Sequence variants of a minibinder against AP complex subunit sigma

The target is AP complex subunit sigma, with the sequence: MMHFMLLFSRQGKLRLQKWYVAHPDKVKKKITRELITTILARKPKMCSFLEWKELKVVYKRYASLYFCCAIEQNDNELLTLEIIHRYVELLDKYFGSVCELDIIFNFEKAYFILDELLLGGGNTGDY

The starting binder has the sequence: PPPTYADFTEAEVAAIKARVKDREQAEAVRRYFYGFMAENGDPPDPEFDEALDLADIVLDERERQ

Co-folded model of the target and the binder:
Amino acid sequence: MMHFMLLFSRQGKLRLQKWYVAHPDKVKKKITRELITTILARKPKMCSFLEWKELKVVYKRYASLYFCCAIEQNDNELLTLEIIHRYVELLDKYFGSVCELDIIFNFEKAYFILDELLLGGGNTGDY
Amino acid sequence: PPPTYADFTEAEVAAIKARVKDREQAEAVRRYFYGFMAENGDPPDPEFDEALDLADIVLDERERQ
């Protein structure tokens, strides 16, 4: 089961978050800060997979954005990487060479595309 | 004094002009990301602040034309 998807900048600024496991906001903040710090400290050529607490983290940098997904130990990390690649492809198709400013100025569309990819298009998000 | 285009590179101006549409969009972006930063206790994000300042300059110019 996927626990969350995060998009963040090279400077560690969170741009998008989607949680599929319930946590208090304080816990989400702590997880986000710790994970972003850990990923940004890694060398650019290190692999896209990371053991983090009881989870597996799959991440990929595309342009100035990091795409980060946390899954359970028995989940398929290669399938998860394919999901990240697919999300980037969809963003690229919609925005034409997607960059951080596209996510910022069109954050609602970025959330919509993610929901369509992961939830099969029948979902309405609360905000 | 208020910021002007001289405070930004041509590339920065072009990137914002291509993406900012109207005041409603800029307001939604401000509300979402500043609200989000406040809830999370994030430090200032000067690159984000500059992007929104430049968006205001672009929108101000369009409204005068």
């Amino acid at each position: 089961m996927m626990h969350f998807m995060l998009l963040f900048s090279r400077q560690g600024k969170l741009r998008l978050q989607k949680w599929y496991v319930a946590h208090p906001d304080k816990v989400k903040k702590k997880i986000t800060r710790e994970l972003i710090t850990t990923i940004l400290a890694r060398k650019p050529k290190m692999c896209s997979f990371l053991e983090w607490k009881e989870l597996k983290v799959v991440y990929k940098r595309y342009a100035s954005l990091y795409f980060c997904c946390a899954i359970e130990q028995n989940d398929n990390e290669l399938l998860t990487l394919e999901i990240i690649h697919r999300y980037v492809e969809l963003l690229d198709k919609y925005f034409g060479s997607v960059c951080e400013l596209d996510i910022i100025f069109n954050f609602e569309k970025a959330y919509f595309i993610l929901d369509e990819l992961l939830l099969g298009g029948g979902n309405t998000g609360d905000y | 004094p208020p910021p002007t285009y001289a405070d930004f590179t041509e590339a920065e101006v072009a990137a914002i002009k291509a993406r900012v549409k109207d005041r409603e969009q800029a307001e939604a972006v401000r509300r979402y990301f500043y609200g989000f930063m406040a809830e999370n206790g994030d430090p200032p994000d000067p690159e984000f602040d500059e992007a929104l300042d430049l968006a205001d300059i672009v929108l101000d110019e369009r409204e005068r034309q």

All structures and binding effects described here are computed, and none is measured.

Trial 1 makes the edits F36R and E47R in the binder, and the predicted verdict is much worse binding than the starting design. F36, on the binder's second helix, originally rests against target L14 and Q17, while E47, on the third, only grazes target Q11. The variant cannot be placed reliably on the target, so its contacts are unknown. Added positive charge near target K13 and R15 may be unwelcome, but the two edits cannot be separated. Neither is kept.

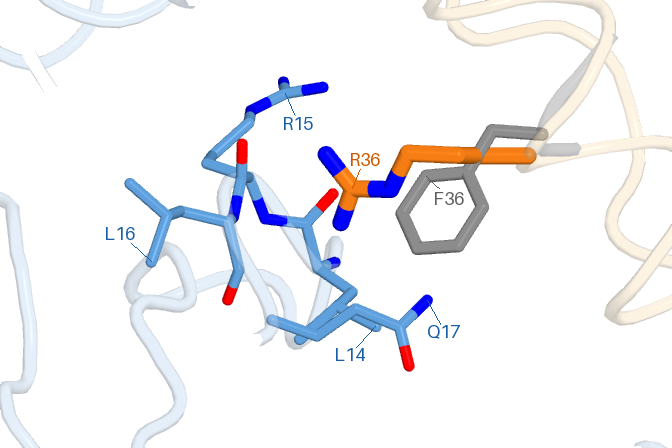
F36R beside target L14, R15, L16 and Q17, with the old side chain in gray, the new one in orange and target residues in blue. Only one of the repeated predictions is pictured each time, with dashes for its possible hydrogen bonds; only those that persist from model to model count as bonds in the text.

In trial 2, Y5R and F33W together are expected to raise affinity for the target. On the second helix, W33 lies against target R15, I104 and F107, as F33 does, and adds a hydrogen bond to the backbone of I104, which an indole NH can donate and a phenyl ring cannot. Meanwhile, binder V29 loses its packing with target F107, and binder Y32 its packing with target Y111. Binder position 5, in a loop, has no stable contact before or after. The new bond is a plausible source of the gain, though neither edit is tested alone. Both are carried forward.

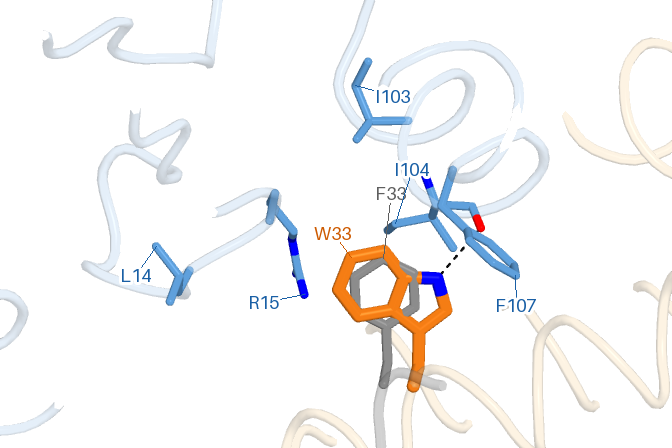
F33W with target R15, I104 and F107.

Trial 3 combines Q25Y and F36M on the second helix, and their computed effect on binding is strongly detrimental. Y25 keeps the glutamine's hydrogen bond to the backbone of target F105 and adds packing against that residue, as does binder L52. M36 still meets target L14 but no longer Q17. Losing the flat ring may cost more than the new packing returns, or the bulkier tyrosine may fit poorly. Both edits are dropped.

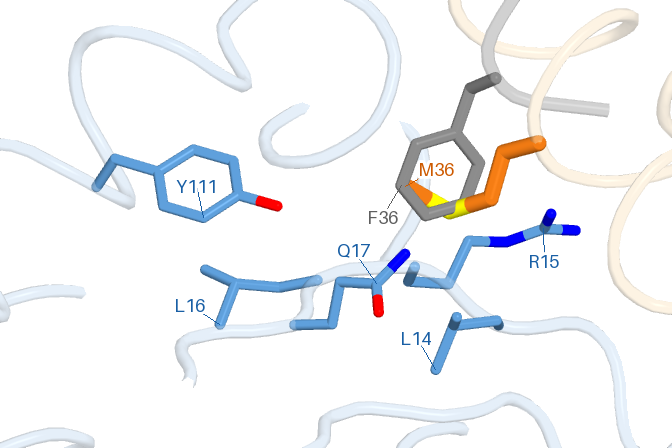
F36M with target L14, Q17 and Y111.

Carrying L52M in trial 4, the binder is predicted to attach more firmly. In the best design so far, L52 on the third helix makes no lasting contact with the target, whereas M52 just reaches target F105. A longer, more flexible nonpolar chain may settle better beside that ring, although so light a contact explains little. The edit joins Y5R and F33W in the best design so far.

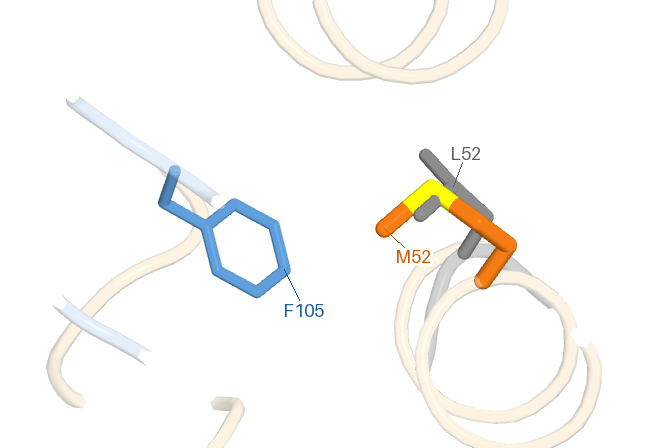
L52M with target F105.

Trial 5 pairs Y32H with F36L, which the model says weakens the interface. Y32, on the second helix, leans on target F107 and hydrogen bonds to target Y111; the shorter histidine keeps only the packing. L36 merely brushes target L14 and Q17. Further along the helix, the hydrogen bonds from the backbone of binder E39 to target K29 and from binder N40 to target Q17 disappear. Either smaller side chain could be responsible, and neither is retained.

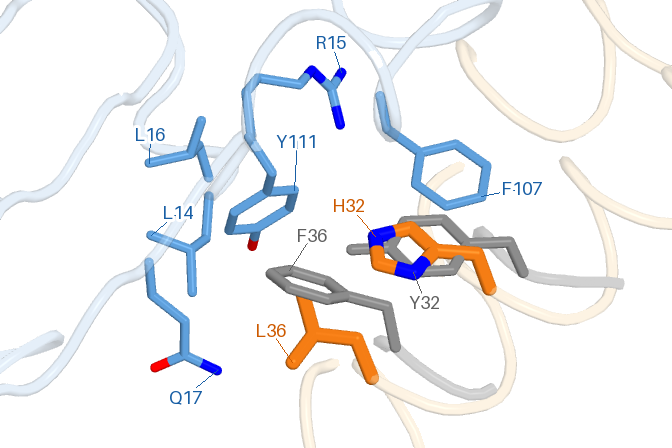
Y32H and F36L with target L14, Q17, F107 and Y111.

The Y32R variant of trial 6 is expected to bind far more weakly than the best design so far. Arginine still contacts target F107 but gives up the hydrogen bond to target Y111. Histidine also lacks that bond in a variant that suffers less, so arginine's charge and flexibility probably carry a further cost beside these aromatic residues. The binder keeps Y32.

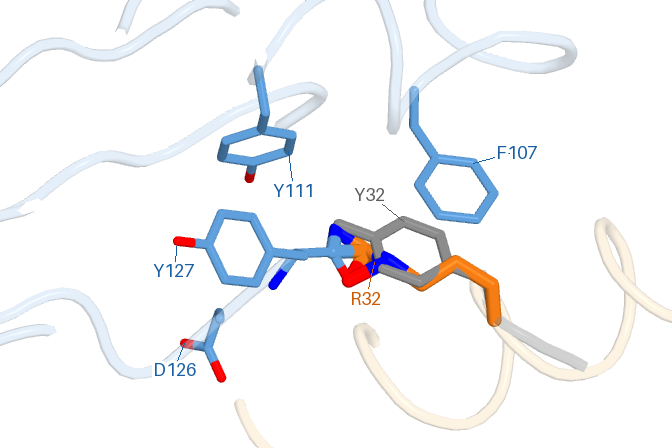
Y32R with target F107, Y111, D126 and Y127.

For W33F with F36L in trial 7, the predicted verdict is roughly steady binding. F33 retains the packing against target R15, I104 and F107 without the backbone hydrogen bond, and L36 sits against target L14, R15 and Q17. Binder V29 and Y32 regain their packing with target F107 and Y111, respectively. Binder E39 trades its bond to target K29 for one to target Q17, which binder N40 releases. These shifts may offset one another, and the best design so far stands.

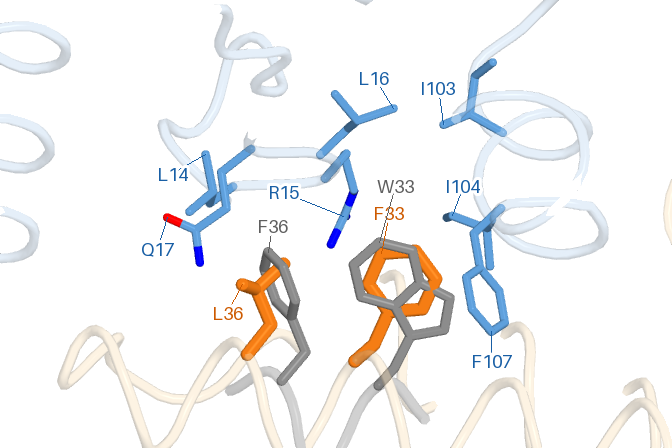
W33F and F36L with target L14, R15, Q17, I104 and F107.

In trial 8, A15L and R19I on the binder's first helix are expected to lower affinity. L15 makes fuller contact with target L101 than alanine does. I19 still lies against target L101, D102 and F105, but cannot form the arginine's salt bridge with D102. Binder I16, W33 and N40 also lose their contacts with target L101, F107 and Q17, respectively. Extra nonpolar surface appears to be a poor exchange for the charge pair, and both edits are discarded.

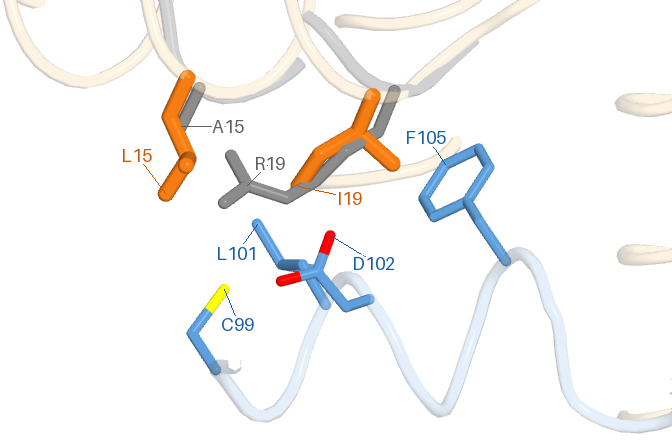
A15L and R19I with target L101, D102 and F105.

Trial 9 tests F36L alone, and its modelled effect on binding is detrimental. Leucine keeps contact with target L14 but not Q17, and binder N40 loses its hydrogen bond to Q17 as well. The broader phenyl ring seems better able to span both target residues. Leucine does reach both in trial 7, which suggests that its fit depends on the residue at binder position 33, one helical turn away. F36 stays.

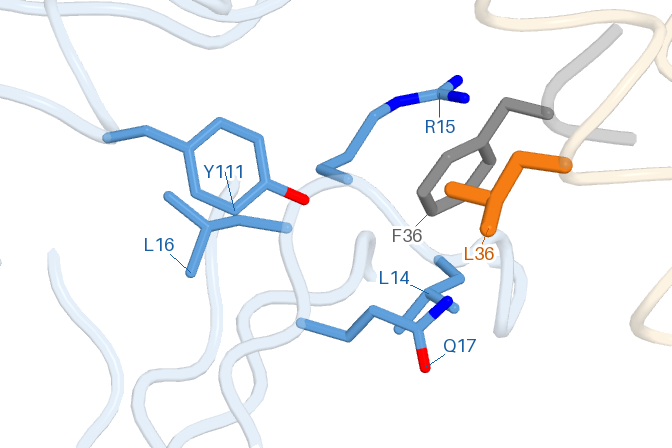
F36L with target L14, R15, L16 and Q17.

With D45L in trial 10, the binder is predicted to hold the target much less firmly. D45, in the loop before the third helix, lies against target K13 and forms a salt bridge with target R15. Leucine preserves only the K13 contact. The backbone hydrogen bond from binder P44 to target K13 also goes, as does the packing of binder W33 with target F107. A negative charge probably secures this loop on the basic patch, and D45 is retained.

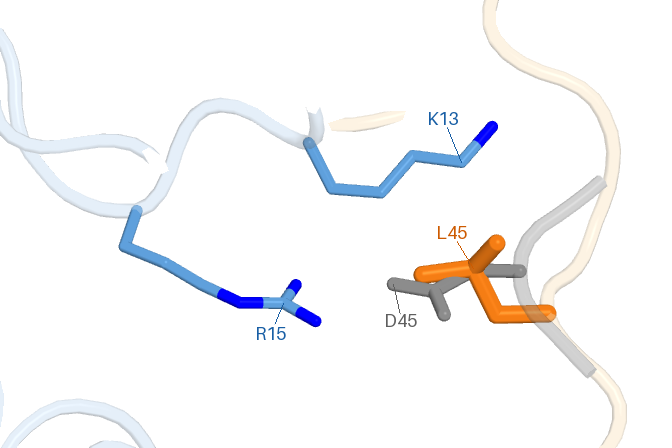
D45L with target K13 and R15.

Trial 11 makes F36M alone, and in the model it weakens the interface. As with leucine in trial 9, contact with target L14 survives while both binder position 36 and binder N40 disengage from target Q17. Nonpolar character alone thus seems insufficient here, and the edit is dropped. The steeper decline in trial 3 hints that Q25Y has its own cost, though that variant also lacks M52.

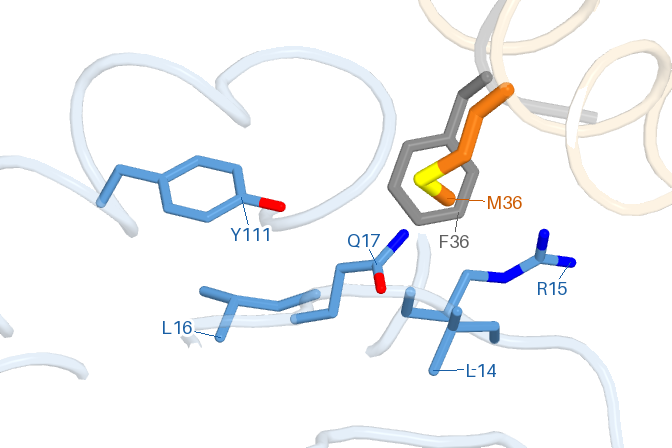
F36M with target L14, R15, L16 and Q17.

The W33Q variant of trial 12 is predicted to show far weaker binding than the best design so far. No dependable bound arrangement emerges, so its contacts cannot be compared. Glutamine can donate a hydrogen bond, but it lacks the aromatic face that both tryptophan and phenylalanine present to target R15, I104 and F107. That face is likely the main requirement, and W33 remains.

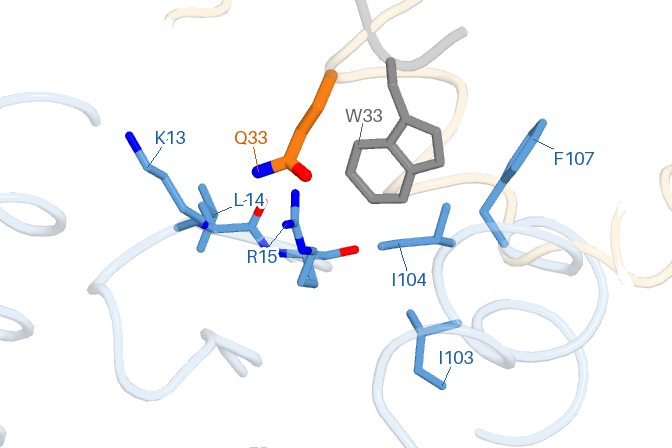
W33Q, laid onto the earlier design's pose, with target R15, I104 and F107.

For V29I in trial 13, the computed verdict is essentially unchanged binding. V29, on the second helix, touches target I104 and F105, while the larger isoleucine touches only F105. Binder Q25 also loses its hydrogen bond to the backbone of target F105. The contacts do not show why these losses are tolerated, and the edit is not adopted.

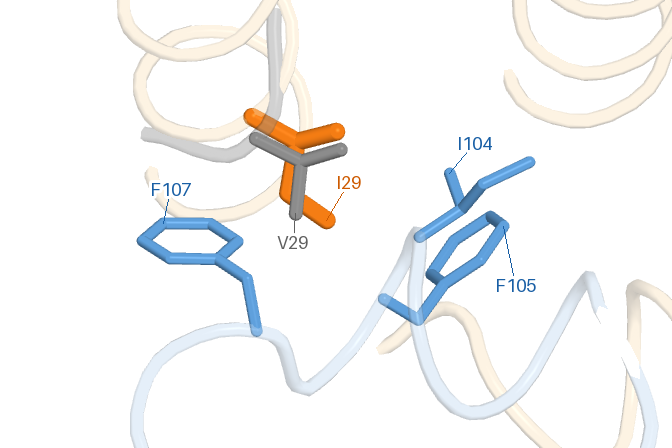
V29I with target I104, F105 and F107.

In trial 14, V29I with E47N is expected to leave affinity about where it is. I29 brings the same contact changes as before, and N47 skims target Q11 just as the glutamate does. The charge at this peripheral binder position therefore appears to matter little. Neither edit is carried forward.

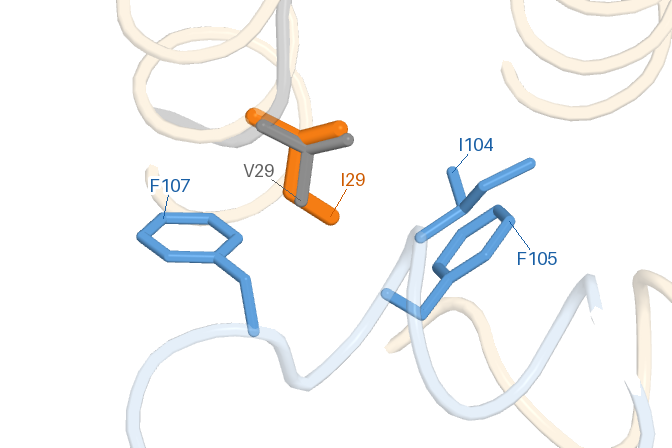
V29I in trial 14, with target I104, F105 and F107.

Trial 15 introduces F36H and F48N, and the model indicates a weaker interface. H36 leaves target L14 and Q17 for a faint contact with target Y127. On the third helix, F48 covers target I104, whereas N48 only grazes it and target R15. Contact with target F105 is lost by binder V20 and gained by binder A51, and binder N40 gives up target Q17 while taking over the backbone bond to target K29 from binder E39. Both edits put polar groups where nonpolar packing seems preferred, and both are dropped.

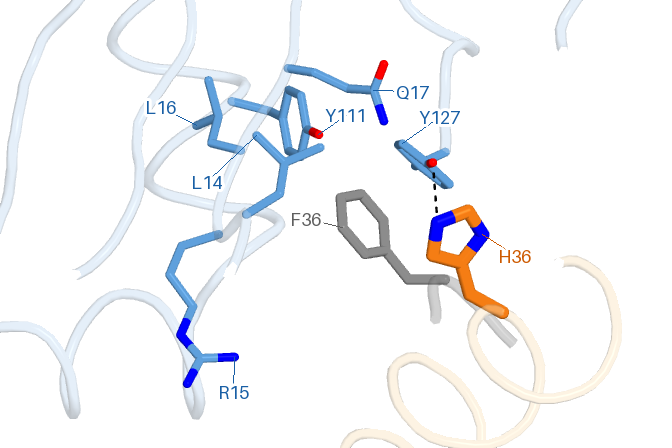
F36H with target L14, Q17 and Y127.

The variant with A15T and N40M in trial 16 is expected to bind more weakly than the best design so far. T15, like alanine, hardly reaches target L101. On the second helix, M40 rests against target K29 in place of the asparagine's hydrogen bond to target Q17, and binder F36 loses Q17 too. The backbone bond to target K13 moves from binder P44 to P43. The loss of Q17 is the likelier cause, although A15T is not excluded, and neither edit is kept.

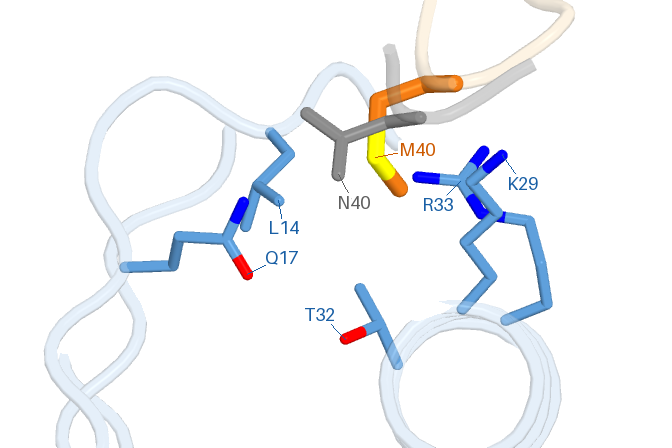
N40M with target Q17, K29 and R33.

The best design overall comes from trial 4, carries Y5R, F33W and L52M, and is predicted to bind far better than the start, with a confidently modelled interface. Its sequence is: PPPTRADFTEAEVAAIKARVKDREQAEAVRRYWYGFMAENGDPPDPEFDEAMDLADIVLDERERQ

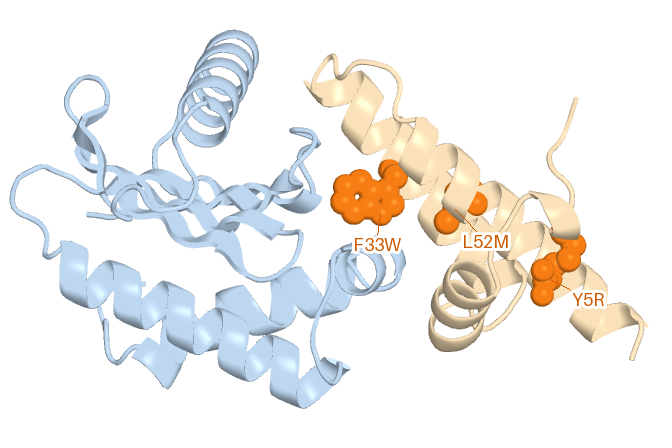
The whole final complex, with the target in pale blue, the binder in pale orange and the side chains changed by Y5R, F33W and L52M as orange spheres.

The predictions favor a binder with an aromatic face on its second helix: tyrosine at 32 for target F107 and Y111, a large ring at 33 for target R15, I104 and F107, and phenylalanine at 36 for target L14 and Q17. The best design has tryptophan at 33, though F33 paired with L36 fares about as well. Nonpolar binder residues at 16, 20, 29, 48 and 55 cover target L101, I104 and F105, with methionine preferred over leucine at binder position 52. Around this core, the predictions favor an acidic side chain at 45 for target R15 and, on the weaker evidence of paired edits, arginine at 19 for target D102 and asparagine at 40 for target Q17. The binder tolerates isoleucine at 29 and asparagine at 47. The predictions weigh against putting charged or polar side chains in place of its interface rings, replacing F36 alone with leucine or methionine, and trading its salt bridges for nonpolar bulk.